The target is a bacterial YCII-related domain-containing protein.

Target sequence: MRFMMIVRATEDSEAGVLPSAEQLDAMMRYNMELARAGVLLAADGLHPSSGAIRISYPEPGGKAKITDGPFTEAKELIAGYTLIEVKTREEAIEWAKRMPDPHGFGAGQIELRQVFEPTDLTQDPQAQAKQYEMREHIQRQNP

Starting minibinder sequence: MSRFSEIVEEMTNKDLSEEEKADVGYSFGEEALSTNDREEIRELVKILRKLMKKFKKELGKDSSIYRLLRFIFLQLRRRLR

The two are predicted to dock like this:
Amino acid sequence: MRFMMIVRATEDSEAGVLPSAEQLDAMMRYNMELARAGVLLAADGLHPSSGAIRISYPEPGGKAKITDGPFTEAKELIAGYTLIEVKTREEAIEWAKRMPDPHGFGAGQIELRQVFEPTDLTQDPQAQAKQYEMREHIQRQNP
Amino acid sequence: MSRFSEIVEEMTNKDLSEEEKADVGYSFGEEALSTNDREEIRELVKILRKLMKKFKKELGKDSSIYRLLRFIFLQLRRRLR
Repeated sequence: MRFMMIVRATEDSEAGVLPSAEQLDAMMRYNMELARAGVLLAADGLHPSSGAIRISYPEPGGKAKITDGPFTEAKELIAGYTLIEVKTREEAIEWAKRMPDPHGFGAGQIELRQVFEPTDLTQDPQAQAKQYEMREHIQRQNP
Repeated sequence: MSRFSEIVEEMTNKDLSEEEKADVGYSFGEEALSTNDREEIRELVKILRKLMKKFKKELGKDSSIYRLLRFIFLQLRRRLR
């Protein structure tokens, strides 16, 4: 089972305030624990939404609309992500509870979401096999 | 580099369990990631690439030791940019 721990943005992170050295160290140690446990697939931070775009499709079959950042409602935005692979949902919850405050300000929020697997997306065995084959191909290209 | 050679030898010890190898690898990572010397980081990246190839072949890409070494490798490589 794969889960994504989504770090929500804050007003400070959206304004470009960086984590302290102590908070970066705490997050690095946490990521080392995930890696040692064999559950860490990927983890990264994201730039503030001031450099972002949104692409929307307001009309069926129509042209996409592009909206430049920054975006409002900072706590609804994403500041980082951590992708893990675990045996149970309970394991994922326990890992999420152990994450230190990712911003270090006491205002941080983490959202835990389960990632779709090919078996969740289709009942067609050939479509499932093609999805798994694509994942394996991409993974072989990433050391 | 001799300070890392003993840890590397221990990680490759066939008598250790996968969990024990990961614990040794964690100790390696703590010391490696605390290093600020760019030449030492370059040497560590070379060592890590060799170890990752070995453990991927022997234990697979989903093994705890491979995933741990890959995390350490990616962190150090980013510092060389």

All structures and all shifts in binding described here come from computation, not from measurement.

## Candidate 1

What happens when the binder takes phenylalanine in place of Leu33, in helix 2, and proline in place of Leu68, in helix 4?

Prediction: Binding is expected to be much weaker, and the starting design remains the working design. Leu33 rests against the target's Met28 and Met32, and Leu68 against its Met32, Ala35 and Arg36. The candidate has no reliable bound arrangement. Helix disruption by proline is a plausible cause, though the changes are not separated here.

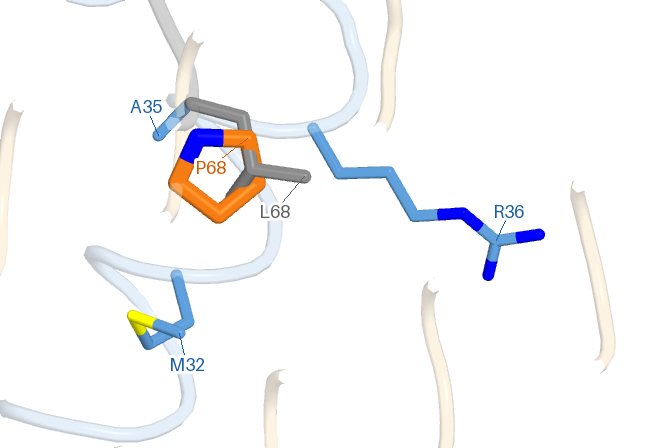
Proline in place of binder Leu68 beside target Met32, Ala35 and Arg36, with the old side chain gray, the new one orange and target residues blue. These views use one predicted model apiece and draw its polar contacts as dashes; the description keeps to bonds found in a majority of the models.

## Candidate 2

What does arginine in place of Lys61, in a binder loop, do?

Prediction: The change is predicted to be beneficial, and this becomes the working design. Lysine only grazes the target's Gln139, whereas arginine lies against it, probably helped by its broad, flat guanidinium group. Binder Met52 also gains contact with target Pro143, and binder Arg70 hydrogen-bonds to the backbone of target Leu41, although the salt bridge from binder Glu30 to target Arg29 is lost.

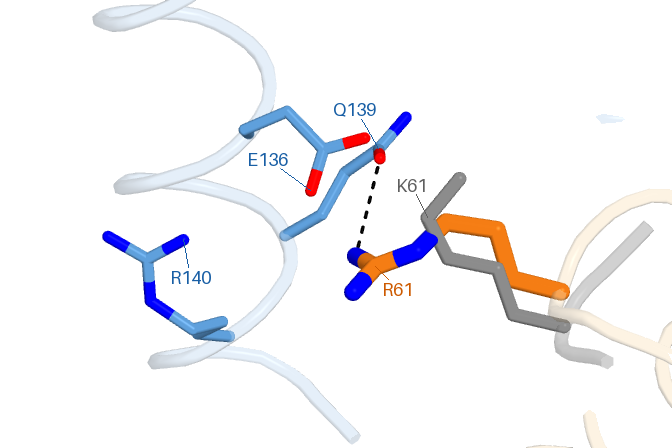
Arginine in place of binder Lys61, with target Glu136, Gln139 and Arg140.

## Candidate 3

How does the binder fare with serine in place of Leu68?

Prediction: Predicted binding is much weaker, so leucine stays. Its contacts with the target's Met32, Ala35 and Arg36 give way to an uncertain placement of the binder. Small, polar serine probably cannot cover this patch of nonpolar atoms, which includes the hydrocarbon stem of the arginine.

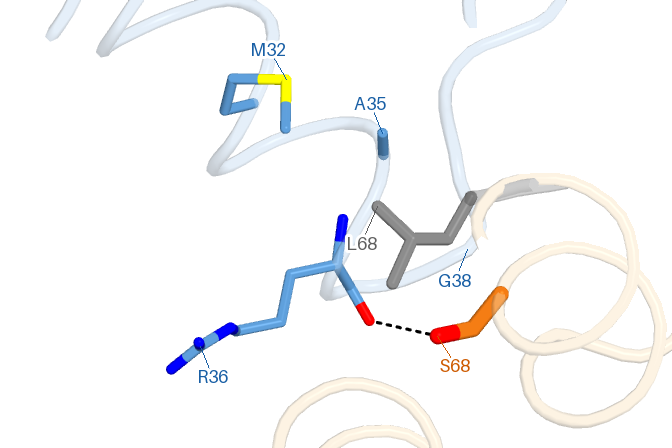
Serine in place of binder Leu68, with target Met32, Ala35, Arg36 and Gly38.

## Candidate 4

What follows from aspartate in place of Tyr26, in the binder's helix 2?

Prediction: This is predicted to be strongly deleterious and is dropped. The tyrosine ring lies on the target's Met32 and Arg36; with aspartate, no dependable complex emerges. Aspartate could in principle pair with the arginine, but a short, charged side chain seems a poor substitute for a ring covering methionine.

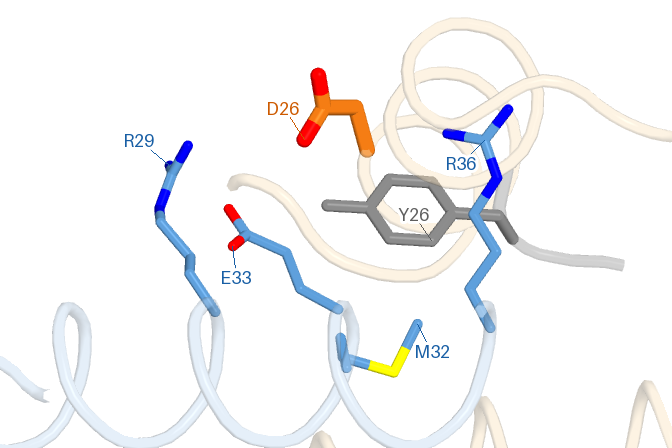
Aspartate in place of binder Tyr26, overlaid on the earlier design's pose, with target Arg29, Met32, Glu33 and Arg36.

## Candidate 5

Suppose the binder has histidine in place of Tyr26, leucine in place of Met52 in helix 3, and leucine in place of Tyr66 in helix 4. What results?

Prediction: Computed binding falls sharply, and none of the changes is kept. Tyr26 covers the target's Met32 and Arg36, while Met52 presses on its Pro143 and Tyr66 brushes that proline. The new contacts are unresolved. Histidine's smaller, more polar ring may cover less, but either leucine could share responsibility.

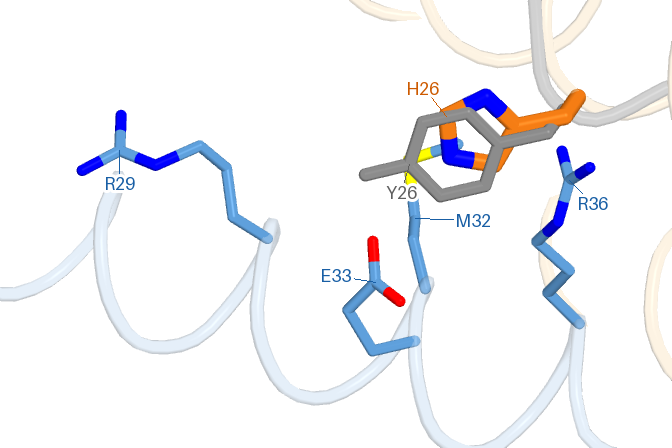
Histidine in place of binder Tyr26, with target Arg29, Met32, Glu33 and Arg36.

## Candidate 6

What is the effect of tyrosine in place of Ile72, in the binder's helix 4?

Prediction: Much weaker binding is predicted, and isoleucine is retained. Ile72 makes only glancing contact with the target's Met32, yet the tyrosine version cannot be positioned with confidence. That small contact hardly explains the loss; the ring may crowd the interface or the binder's own helices.

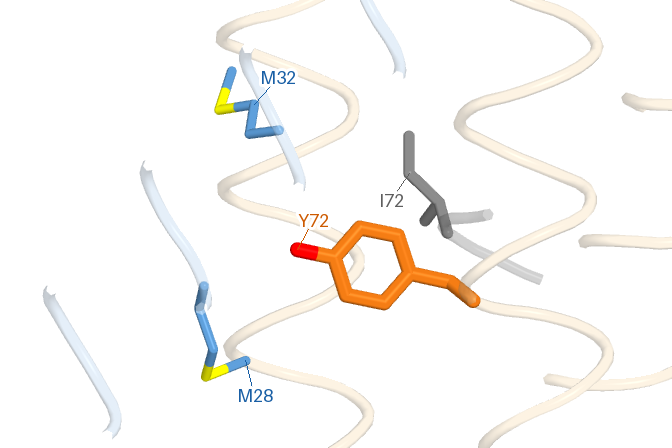
Tyrosine in place of binder Ile72, with target Met28 and Met32.

## Candidate 7

How does the binder respond to tryptophan in place of Tyr26 and, in helix 4, asparagine in place of Phe71 and histidine in place of Arg78?

Prediction: The set is predicted to be highly deleterious, leaving the working design unchanged. Tyr26 sits on the target's Met32 and Arg36, Phe71 spans its Met28, Asn31, Met32, Ala35 and Leu40, and Arg78 forms a salt bridge with its Asp44. No trustworthy pose remains. Asparagine gives up a broad nonpolar surface and histidine is mostly uncharged, so several losses may add up.

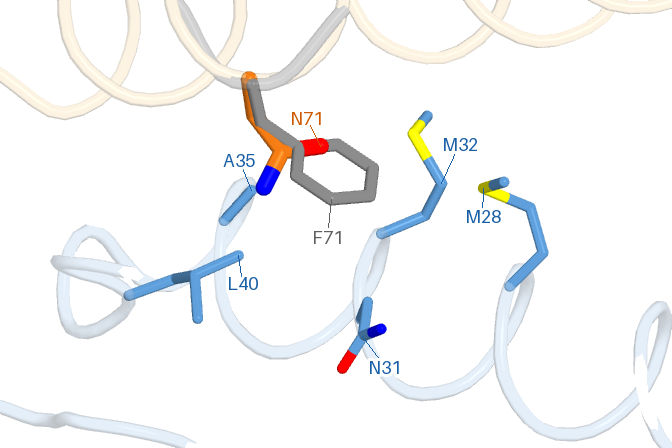
Asparagine in place of binder Phe71, overlaid on the earlier design's pose, with target Met28, Asn31, Met32, Ala35 and Leu40.

## Candidate 8

What about isoleucine in place of Gly29, in the binder's helix 2, with phenylalanine in place of Lys56, in helix 3?

Prediction: Modelled binding is far weaker, and both changes are discarded. Gly29 just reaches the target's Met32 and Lys56 its Arg140, while the candidate has no well-defined binding position. Glycine may leave room that a branched side chain would block, though the phenylalanine cannot be ruled out.

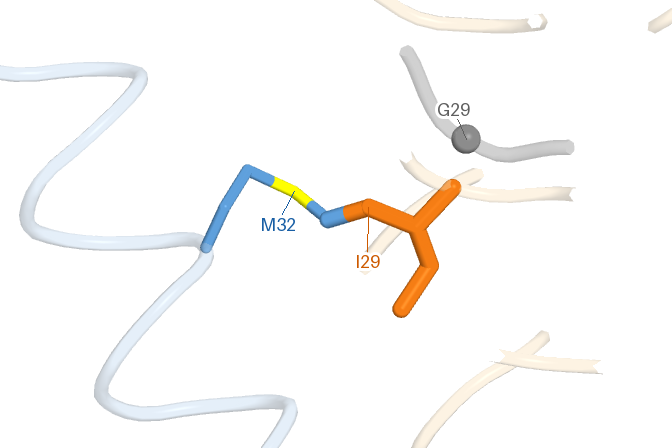
Isoleucine in place of binder Gly29, with target Met32.

## Candidate 9

What comes of leucine in place of the binder's Tyr26, with asparagine in place of Ser64 in helix 4?

Prediction: Predicted binding is weaker, so the pair is set aside. Tyr26 lies on the target's Met32 and Arg36, and Ser64 skims its stretch from Ala35 to Gly38. The candidate's placement is uncertain. Leucine lacks tyrosine's flat face, and asparagine may be too large for so close an approach; either could matter.

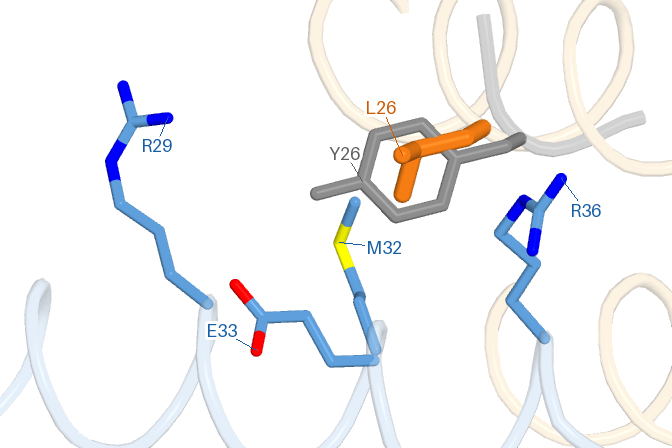
Leucine in place of binder Tyr26, with target Arg29, Met32, Glu33 and Arg36.

## Candidate 10

How does the binder do with tryptophan in place of Tyr26, isoleucine in place of Met52 and methionine in place of Leu68?

Prediction: The combination is predicted to be deleterious and is not adopted. Trp26 keeps tyrosine's contacts with the target's Met32 and Arg36 and adds Glu33, so a larger ring can fit. However, Ile52 loses target Pro143, and Met68 holds target Ala35 and Arg36 but loses Met32. These losses may outweigh the added contact.

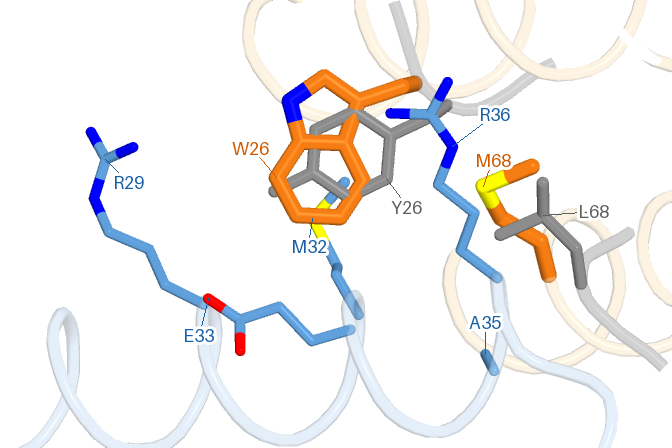
Tryptophan in place of binder Tyr26 and methionine in place of binder Leu68, with target Arg29, Met32, Glu33, Ala35 and Arg36.

## Candidate 11

What happens along the binder's helix 4 with glycine in place of Ser64, tyrosine in place of Phe71 and lysine in place of Arg78?

Prediction: Predicted binding is much stronger, and all three changes enter the working design. Tyr71 still rests on the target's Asn31, Met32 and Leu40, giving up Met28 and Ala35 but adding a hydrogen bond to Asn31. Lys78 preserves the salt bridge to target Asp44, and Gly64, like serine, only skims the surface.

Elsewhere, binder Ala22 now meets target Arg36, binder Arg67 meets target Ala35, and binder Glu30 regains its bridge to target Arg29. Binder Asp62 no longer sits near the like-charged target Glu85. Binder Leu33 loses target Met32, and binder Met52 loosens from target Pro143. The new hydrogen bond and this resettling may both help, but no change can be credited alone.

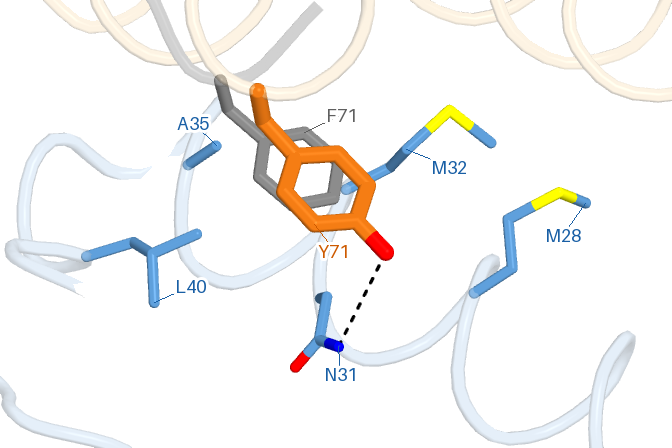
Tyrosine in place of binder Phe71, with target Met28, Asn31, Met32, Ala35 and Leu40.

## Candidate 12

What if the binder carries leucine in place of Gly29 and glutamate in place of Met52?

Prediction: A large loss of binding is predicted, and the working design stands. Gly29 and Met52 make only faint contact with the target's Met32 and Pro143, respectively, and the candidate yields no convincing complex. As in candidate 8, bulk at position 29 may obstruct the approach, but a charge at position 52 could also unsettle the binder.

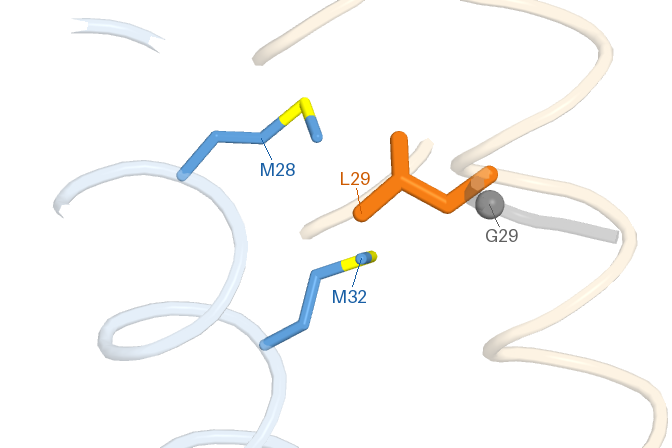
Leucine in place of binder Gly29, overlaid on the earlier design's pose, with target Met28 and Met32.

## Candidate 13

What do leucine in place of Glu31 and phenylalanine in place of Leu33, both in the binder's helix 2, bring?

Prediction: Binding is predicted to be stronger, making this the working design. Leu33 reaches only the target's Met28, whereas Phe33 covers both Met28 and Met32. Aromatic rings pair well with methionine, so this is the likelier source of the gain. Position 31 has no consistent target contact before or after, though it could act indirectly. The result also points to proline as the difficulty in candidate 1.

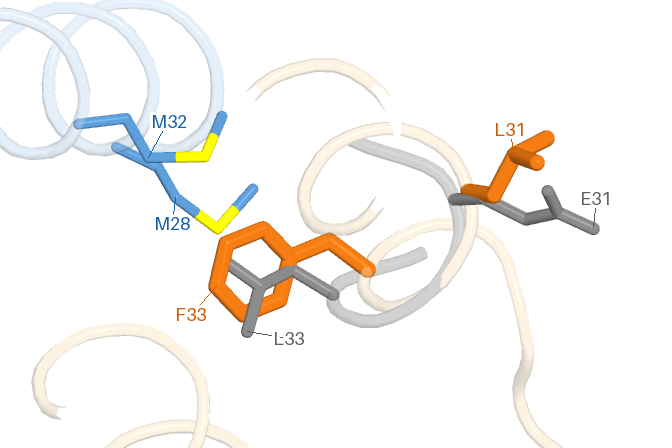
Phenylalanine in place of binder Leu33 and leucine in place of binder Glu31, with target Met28 and Met32.

## Candidate 14

How does the binder fare with arginine in place of Glu10 in helix 1, glycine in place of Ala22 in helix 2, and lysine in place of Asp62 in a loop?

Prediction: The set is predicted to be about neutral and is not carried forward. Position 10 makes no lasting target contact in either form, and position 62 only brushes the target's Gly38. Ala22 rests on target Arg36, which glycine scarcely reaches. Either these differences matter little or they cancel.

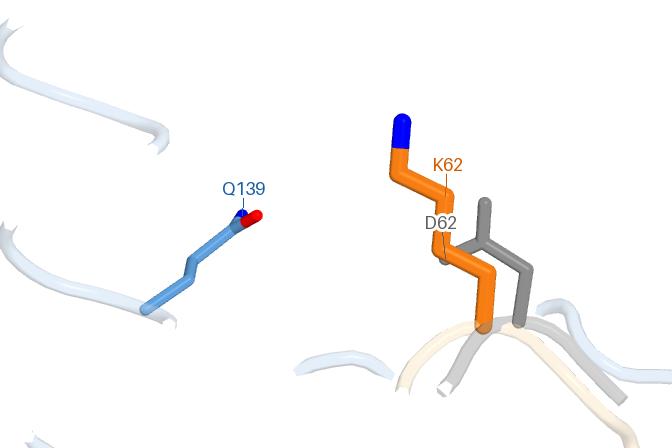
Lysine in place of binder Asp62, with target Gln139.

## Candidate 15

What results from phenylalanine in place of the binder's Tyr26, lysine in place of its Glu30 and serine in place of its Tyr71?

Prediction: Expected binding drops steeply, and the original residues stay. Tyr26 covers the target's Met32 and Arg36, Glu30 pairs with its Arg29, and Tyr71 hydrogen-bonds to its Asn31 while lying on Met32 and Leu40. The candidate has no reliable pose. Lysine would turn attraction into repulsion and serine removes a large ring, so both seem likelier causes than the lost hydroxyl at position 26.

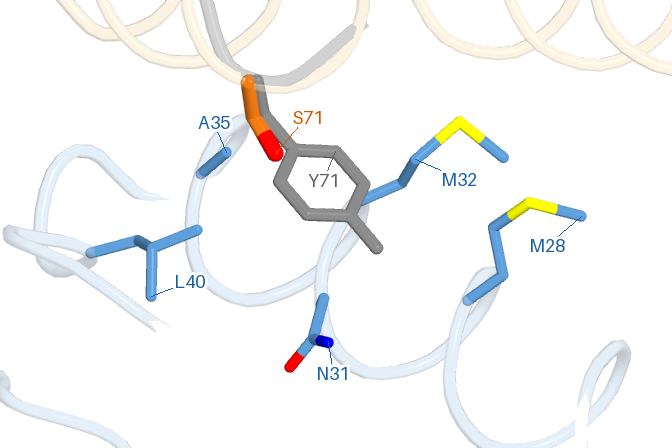
Serine in place of binder Tyr71, overlaid on the earlier design's pose, with target Met28, Asn31, Met32, Ala35 and Leu40.

## Candidate 16

What does glycine in place of the binder's Ala22 do alone?

Prediction: Predicted binding is weaker, so alanine stays. Its methyl group sits against the target's Arg36, and glycine leaves only a trace of that contact; glycine may also loosen the helix. The other changes in candidate 14 perhaps offset this cost, although their contacts do not show how.

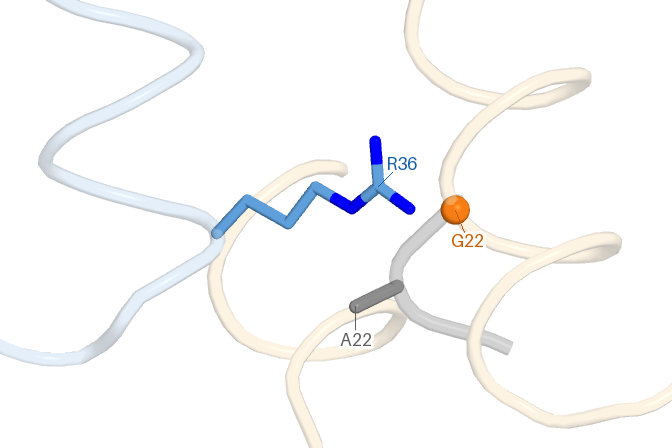
Glycine in place of binder Ala22, with target Arg36.

## What the target asks of a binder

The best design is candidate 13, predicted to bind much more strongly than the starting design, with a confidently modelled interface. It carries the new residues Leu31, Phe33, Arg61, Gly64, Tyr71 and Lys78.

Final sequence: MSRFSEIVEEMTNKDLSEEEKADVGYSFGELAFSTNDREEIRELVKILRKLMKKFKKELGRDSGIYRLLRYIFLQLRKRLR

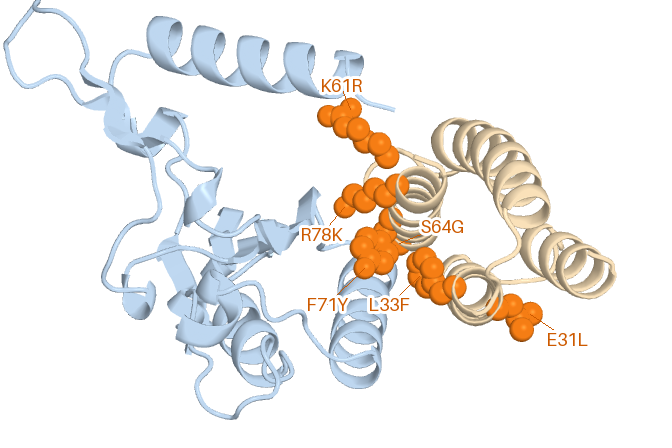
The whole final complex, with the target pale blue, the binder pale orange and side chains that differ from the start as orange spheres.

The predictions favor nonpolar and aromatic cover for the target helix around Met32, supplied by the binder's Tyr26, Phe33, Leu68 and Tyr71. Phe33 extends this cover to target Met28, and Tyr71 adds a hydrogen bond to target Asn31. Even the methyl group of binder Ala22 appears useful against target Arg36.

Around this patch, the favored design matches charges: binder Asp23 with target Arg36, binder Glu30 with target Arg29, and lysine or arginine at binder position 78 with target Asp44. Arginine is preferred to lysine at binder position 61, where it ends up hydrogen-bonded to target Gln139. The binder's Arg67 bonds to the target backbone at Gly38, and its Tyr66 and Arg70 do so at Pro143.

The predictions argue against serine at binder position 68, aspartate at 26, tyrosine at 72 and glycine at 22. With less certainty, because these changes come only in combinations, they also disfavor proline at 68, bulk at 29, a positive charge at 30 and small polar side chains at 71.